The target is Etp, a low molecular weight protein-tyrosine-phosphatase from Escherichia coli O157:H7: MAQLKFNSILVVCTGNICRSPIGERLLRKRLPGVKVKSAGVHGLVKHPADATAADVAANHGVSLEGHAGRKLTAEMARNYDLILAMESEHIAQVTAIAPEVRGKTMLFGQWLEQKEIPDPYRKSQDAFEHVYGMLERASQEWAKRLSR

The starting design is a 67-residue minibinder: MSKEKRKLYKLAEEFTEEFSKKFGKESAKSFRELLYKFVGQFDDDNVDEEEFFEFVDGMFEESEKNQ

This is the structural model for those sequences.
């Protein structure tokens, strides 16, 4: 257990219904004791997770039940130790909302060969499966670095 | 605190100063806090300098893209 560590992580995508709800659940599972939440730069407030995202996650044993979309605010961004976004454009959008959090904003896929995690919205179930796999590997890599 | 861990904290200060010059003091404040947490999680006898530099490089790359 680390002496000084991350206590909170915010996972960000566009709508907060496809990628970030999955990333939130996967990372929370791997980092017990860390507050992990999610939001969208254009979050669909109170919207449940995308049905296909939920089905794919459930087939892998990860429930997205109870998810309600949130729109990112500057105050929200300031209240987390680390912000993990899906694409570089999201980092730009987070920075525009709260410039002061640039220094704690990284890619969820930072440690993958393909660092940006594509938007599966309105695409095939195979596209959602691919994105799930990326989120799973990315969460494993973060857990290795943050759970000393 | 080990010599290796003290070295990383000193480097974190130096990289924070560099970040501040490029991206401003407020962003650098969050960057410093992030780096201190990252270094702090290493056990005193198990410090990984390469992982630290990878982490720092990642931050500069993404911050520069979004400037």
């Amino acid at each position: 257990m680390a002496q000084l560590k991350f206590n909170s992580i915010l996972v960000v995508c566009t709508g907060n219904i496809c990628r970030s709800p999955i990333g939130e659940r996967l990372l929370r599972k791997r980092l017990p004791g860390v507050k992990v939440k999610s939001a969208g730069v254009h979050g669909l407030v109170k919207h449940p997770a995308d049905a296909t995202a939920a089905d794919v996650a459930a087939n892998h044993g990860v429930s997205l039940e109870g998810h309600a979309g949130r729109k990112l605010t500057a105050e929200m961004a300031r209240n987390y130790d680390l912000i993990l976004a899906m694409e570089s454009e999201h980092i730009a959008q987070v920075t525009a909302i709260a410039p002061e959090v640039r220094g704690k904003t990284m890619l969820f896929g930072q440690w993958l060969e393909q660092k940006e995690i594509p938007d599966p919205y309105r695409k095939s179930q195979d596209a959602f499966e691919h994105v799930y796999g990326m989120l799973e590997r990315a969460s494993q890599e973060w857990a290795k670095r943050l759970s000393r | 605190m080990s010599k290796e861990k003290r070295k990383l904290y000193k480097l974190a200060e130096e990289f924070t100063e560099e970040f501040s010059k490029k991206f401003g003091k407020e962003s650098a404040k969050s960057f410093r806090e992030l780096l201190y947490k990252f270094v702090g999680q290493f056990d005193d006898d198990n410090v990984d300098e390469e992982e630290f530099f990878e982490f720092v490089d990642g931050m500069f790359e993404e911050s520069e893209k979004n400037q």

The site centres on Etp's loop at Gly103 and Lys104 and the strand residue Met106. To one side lie its helical residues Ser88, Ile91 and Pro99 through Arg102. To the other are Leu4, Phe6, Asp81, Trp111 and a positively charged tail bearing Arg145 and Arg148. The binder covers this surface mostly with its second and third helices. All structures and outcomes here are a model's predictions, plausible but untested by experiment.

Each candidate is made from the best design so far, called the parent. The first carries Gln41→Gly in helix 2. The glutamine hydrogen-bonds to the backbone of Etp's Arg145, lies against Leu146 and Arg148, and pairs its own backbone with that of Leu4. For this edit, predicted binding is lower. Glycine only grazes Arg148, and the binder's Leu34 and Phe38 both lose contact with Etp's Phe6. In this parent, the glutamine probably helps seat the end of the helix, and it stays.

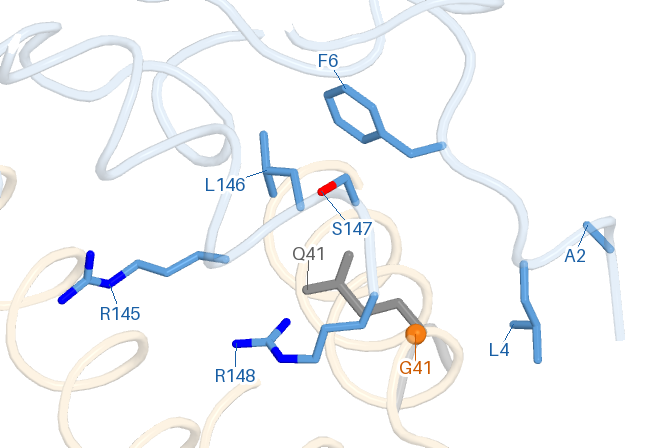
Gln41→Gly near Etp's Leu4, Arg145 and Arg148, with the old side chain in gray, the new residue in orange and the target's residues in blue. Dashes in these pictures mark polar contacts in a single prediction; the text counts only contacts that most of the models share.

Ser30→Thr alters a helix 2 residue that hydrogen-bonds to the target backbone at Glu100 and Gly103 and rests on Lys104. Adding this edit should make binding tighter. Threonine keeps the Glu100 bond and fits against Gly103 and Lys104, while the binder's Ser27 switches its hydrogen bond from Pro99 to Gly103. The extra methyl group may improve the fit to the loop without sacrificing the hydroxyl. Thr30 is carried forward.

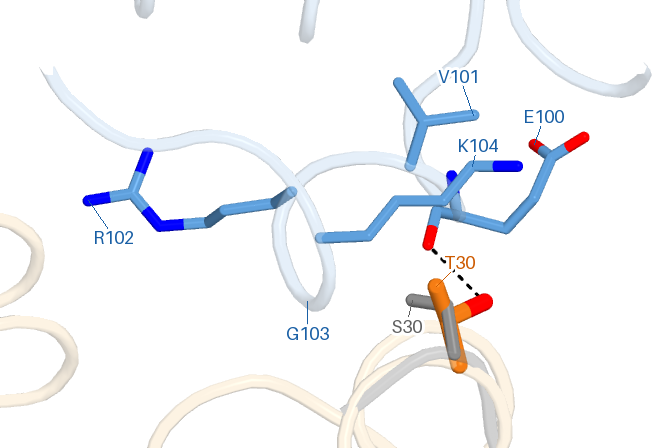
Ser30→Thr beside the stretch of Etp from Glu100 to Lys104.

The next candidate combines Phe19→Asn in helix 1 with Phe31→Asn, Leu34→Arg and Lys37→Phe in helix 2. Both phenylalanines cover Etp's Gly103, and the leucine touches its Phe6, Leu82 and Lys104. The lysine runs along its Lys5 and Phe6 and forms a salt bridge with Asp81. Modelled against the target, this variant shows a large loss in affinity. It has no reliable placement, so its contacts are unknown. Making three hydrophobic residues polar while removing a salt bridge plausibly undermines the interface, but no single edit can be blamed. The parent stands.

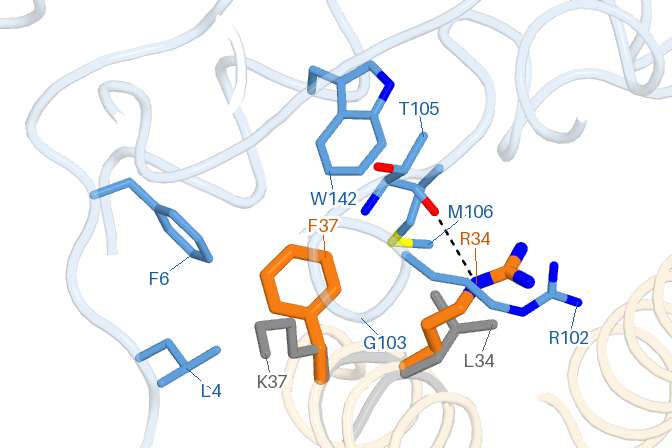
Lys37→Phe and Leu34→Arg with Etp's Phe6, Gly103 and Met106, the parent overlaid on the candidate's pose.

Lys37→Val, on its own, replaces that same partner of Etp's Asp81 with a short, uncharged side chain. The predicted effect on binding is a large reduction. The binder adopts a different pose, with Val37 against the target's Met106, Gln110 and Trp111. Lysine's reach and charge likely help position the binder, which would also fit the result for the candidate carrying phenylalanine here. Lys37 remains.

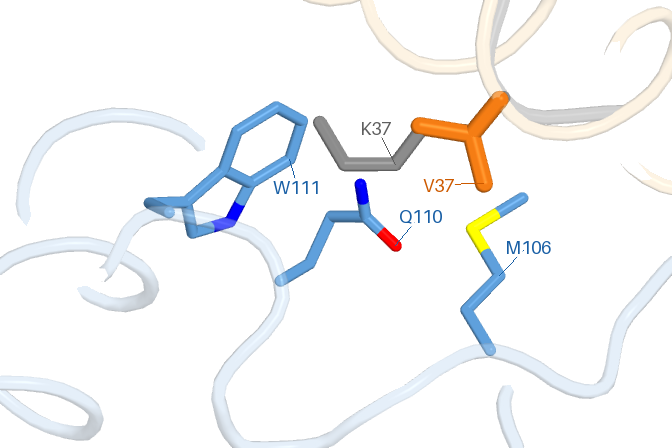
Lys37→Val with Etp's Met106, Gln110 and Trp111, the parent superimposed on the candidate's pose.

Tyr9→Met changes a helix 1 residue that just brushes Etp's Leu4. Computed binding holds about steady. Methionine finds no lasting contact with the target, and a few contacts come and go elsewhere. The position seems too peripheral for this swap to matter, and the parent keeps its tyrosine.

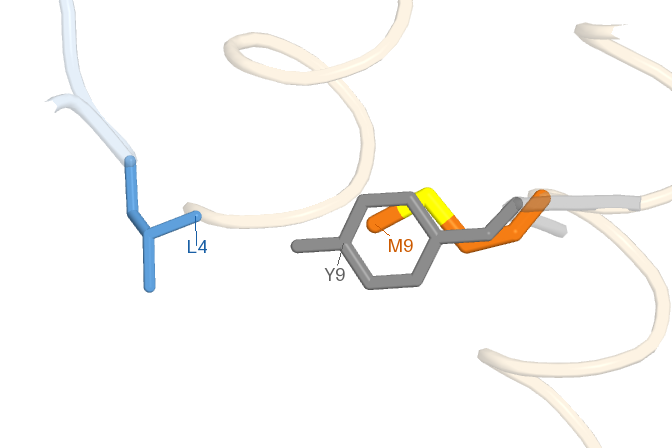
Tyr9→Met shown with Etp's Leu4.

Gln41→Gly now comes up in the Thr30 parent, where the glutamine touches Etp's Phe6, Leu146 and Arg148 and bonds to the Arg145 backbone. The edit is expected to weaken binding. Glycine makes only glancing contacts. Its neighbours gain backbone hydrogen bonds to the target's Gln3, but the binder's Lys37 loses its salt bridge and Phe38 leaves Etp's Phe6. The new bonds apparently fall short of covering those losses, and the edit is dropped.

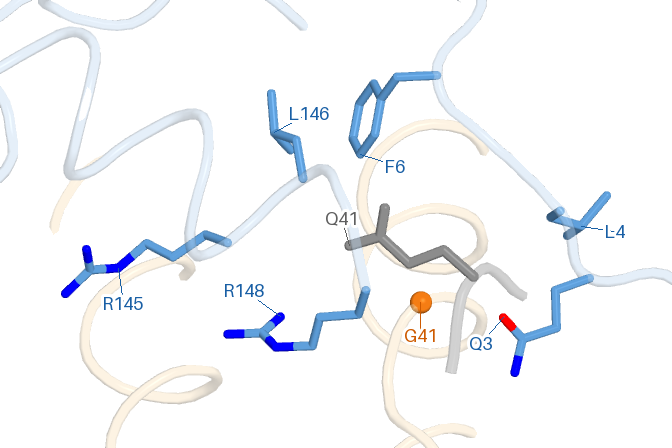
Gln41→Gly among Etp's Gln3, Phe6, Leu146 and Arg148.

In helix 3, Glu62→Val replaces a residue that hydrogen-bonds to the target's Ser88 and leans on Ile91 and Leu107. This variant shows a gain in predicted affinity. Valine retains only the Ile91 contact, but the binder's Glu54 now reaches Etp's Trp111, and Gln41 recovers its backbone bond with Leu4. A compact hydrophobic group may suit Ile91 better than a carboxylate, which is costly to draw out of water. Val62 joins the parent.

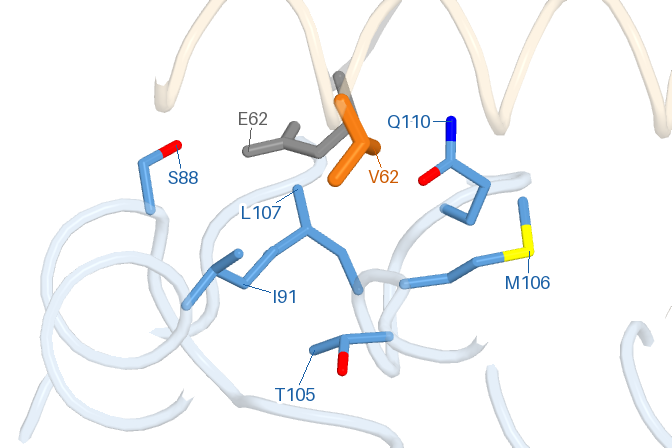
Glu62→Val near Etp's Ser88, Ile91 and Leu107.

Gln41→Asn arrives together with Asn66→Ile. The glutamine links Etp's Leu4 and Phe6 to its tail, while the asparagine, at the end of helix 3, touches the target's Ser88 and Ile91 and makes a backbone bond to Arg102. Judged against the parent, the computed effect is a reduction in binding. Asn41 bonds to the Leu146 backbone and still meets Arg148, but gives up the Leu4 and Arg145 bonds. Ile66 sits on Ile91, Ala92 and Arg102. The shorter amide may span this gap less well, though either edit could be responsible. Neither is kept.

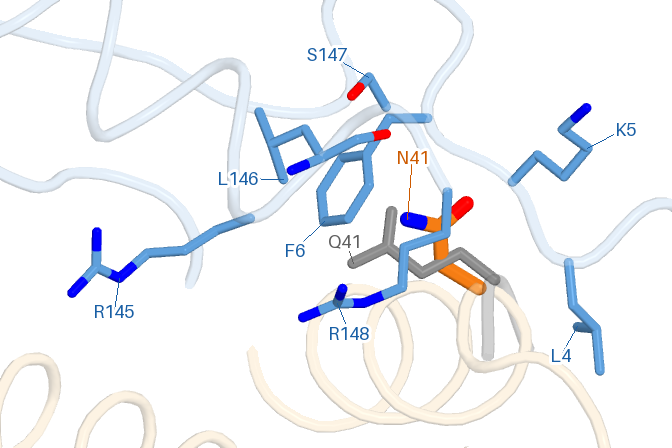
Gln41→Asn with Etp's Leu4, Arg145, Leu146 and Arg148.

Another pair is Phe19→Tyr and Glu26→Asp. The phenylalanine lies over Etp's Arg102 and Gly103, and the helix 2 glutamate hardly reaches Glu100. For these edits, predicted binding is slightly higher. Tyr19 stays on Gly103 and adds a hydrogen bond to its backbone, Asp26 settles against Glu100, and the binder's Thr30 also bonds to Gly103. Better pairing with the loop's backbone is a reasonable explanation, although the two edits' shares cannot be separated. Both are carried forward.

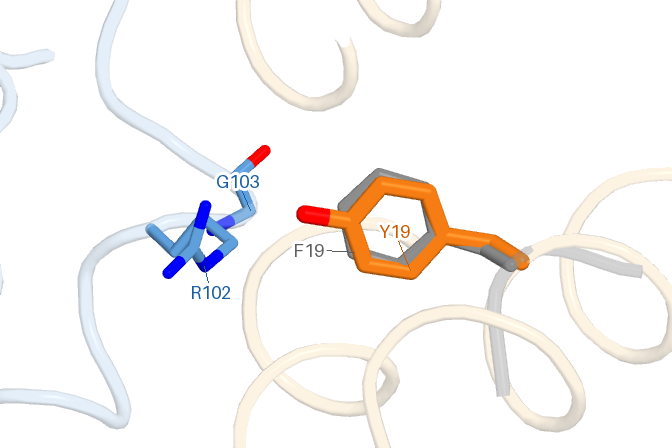
Phe19→Tyr beside Etp's Arg102 and Gly103.

Met59→Leu edits the helix 3 residue resting on the target's Met106. This should make binding little different. Leucine rests on the same methionine, suggesting that either hydrophobic side chain can fill the space. The parent is unchanged.

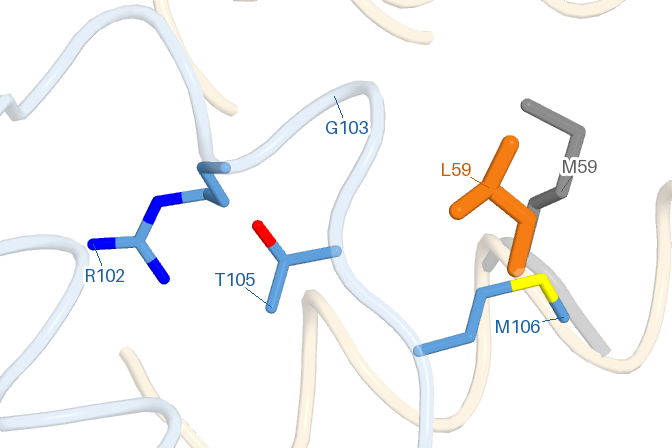
Met59→Leu near Etp's Gly103 and Met106.

Gln41→Gly is then applied to this parent, which has since acquired Tyr19, Asp26 and Val62. The glutamine bonds to the backbones of Etp's Leu4 and Arg145 and touches Leu146 and Arg148. The variant shows essentially no change in modelled affinity. Glycine only skims the target, but the binder's Lys37 regains the Asp81 salt bridge missing from this parent, and Phe38 and Phe42 pick up Etp's Lys5. Those adjustments may offset the loss, implying that glutamine's value depends on the surrounding design. Gln41 is retained.

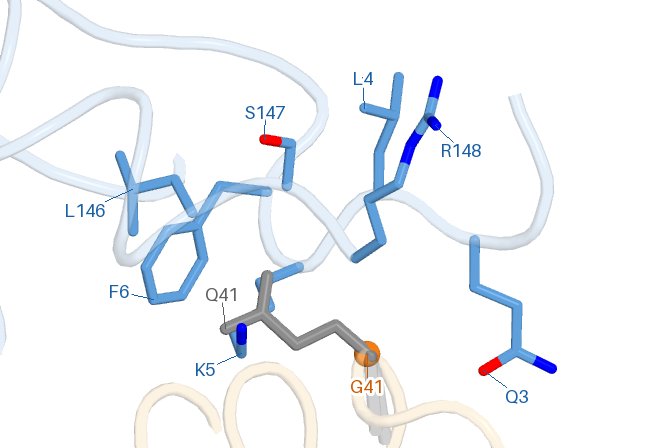
Gln41→Gly with Etp's Leu4, Lys5, Leu146 and Arg148.

The next candidate has Ser27→Ala and Leu34→Ala in helix 2, plus Gly58→Ala and Met59→Leu in helix 3. On the target, the serine bonds to the Pro99 backbone, the leucine touches Phe6, Leu82 and Lys104, the glycine grazes Met106 and Gln110, and the methionine meets Met106. Together, the edits bring a slight improvement in predicted binding. Ala27 loses the hydrogen bond and Ala34 keeps only Phe6. However, Ala58 sits against Gln110 and Trp111, Leu59 covers Gly103 as well as Met106, and the binder's Lys37 salt bridge returns. Alanine's preference for helices and a closer fit along helix 3 could both contribute, though no one edit can take the credit. All four are adopted.

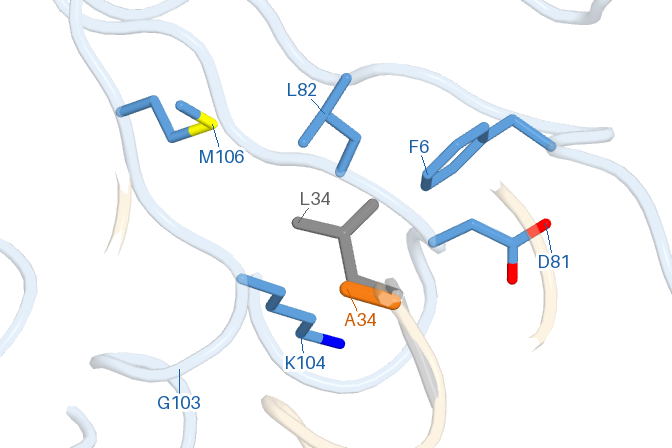
Leu34→Ala among Etp's Phe6, Asp81, Leu82 and Lys104.

Asp26→Glu, Gly40→Glu, Gln41→Gly and Leu59→Met also come as a group. In the parent, the aspartate touches Etp's Glu100, the glycine brushes Leu4, the glutamine ties Leu4 to the tail, and the leucine covers Gly103 and Met106. Computed binding is about level. Glu26 keeps Glu100, Met59 keeps Met106, and Gly41 scarcely reaches Arg148. New contacts from Glu40 to Etp's Leu4 and from the binder's Phe38 to Arg148 may compensate for the missing glutamine. The parent stays.

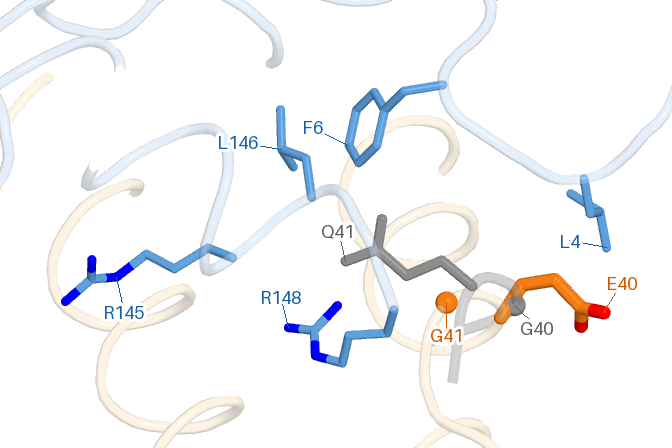
Gln41→Gly and Gly40→Glu near Etp's Leu4, Phe6 and Arg148.

Gln41→Asp and Leu59→Glu put acids in place of the glutamine bonded to Etp's Leu4 and Arg145 and the leucine lying on its Gly103 and Met106. The pair is expected to make binding far weaker. No dependable bound arrangement emerges, so contacts cannot explain the result. Burying a charge where leucine and methionine both fit is a likely cost, but the aspartate may also contribute. Both edits are discarded.

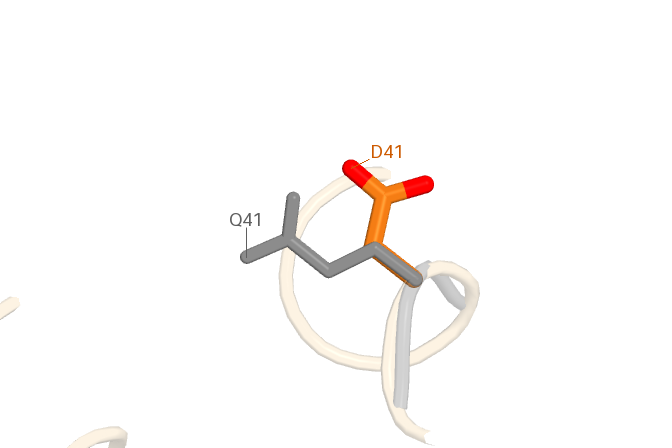
Gln41→Asp, with the parent overlaid on the candidate's pose.

The best design overall carries Phe19→Tyr, Glu26→Asp, Ser27→Ala, Ser30→Thr, Leu34→Ala, Gly58→Ala, Met59→Leu and Glu62→Val. Its interface is modelled with confidence, and it is predicted to bind far better than the start. Its sequence is: MSKEKRKLYKLAEEFTEEYSKKFGKDAAKTFREALYKFVGQFDDDNVDEEEFFEFVDALFEVSEKNQ

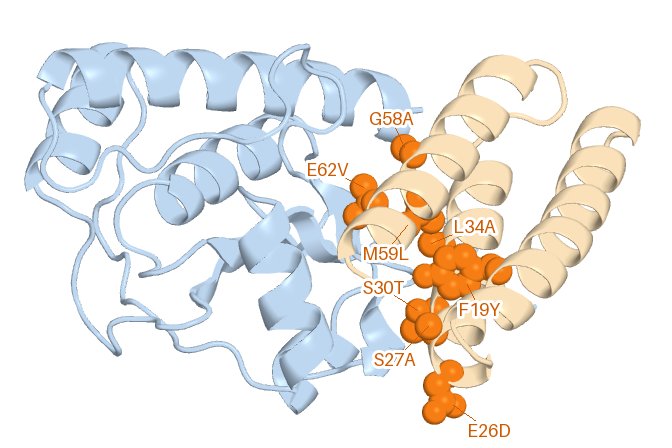
The final complex, with Etp in pale blue, the binder in pale orange and the side chains that differ from the start as orange spheres.

Against Etp, the predictions favor a binder that both covers the Gly103 loop and hydrogen-bonds to its backbone. Threonine at binder position 30 has the most direct support, accompanied by the rings of Tyr19 and Phe31. Along helix 3 they favor modest hydrophobic side chains: valine at 62 against the target's Ile91, leucine or methionine at 59 against Met106 and, less certainly, alanine at 58 against Trp111. The binder's Phe38 and Phe55 add hydrophobic contact, and its Glu51 and Glu54 pair with Etp's Arg148 and Arg145, although no candidate tests those four positions.

The predictions also favor a long, positive side chain at 37, where lysine can reach Etp's Asp81. Glutamine is the safest choice at 41, since glycine is tolerated only in the later designs. The clearest thing to avoid is trading Lys37 for a hydrophobic residue. On the evidence of combined edits, it is also risky to shorten Gln41 to asparagine or aspartate, to replace the rings at 19 and 31 with small polar groups, or to put a charge at 34 or 59.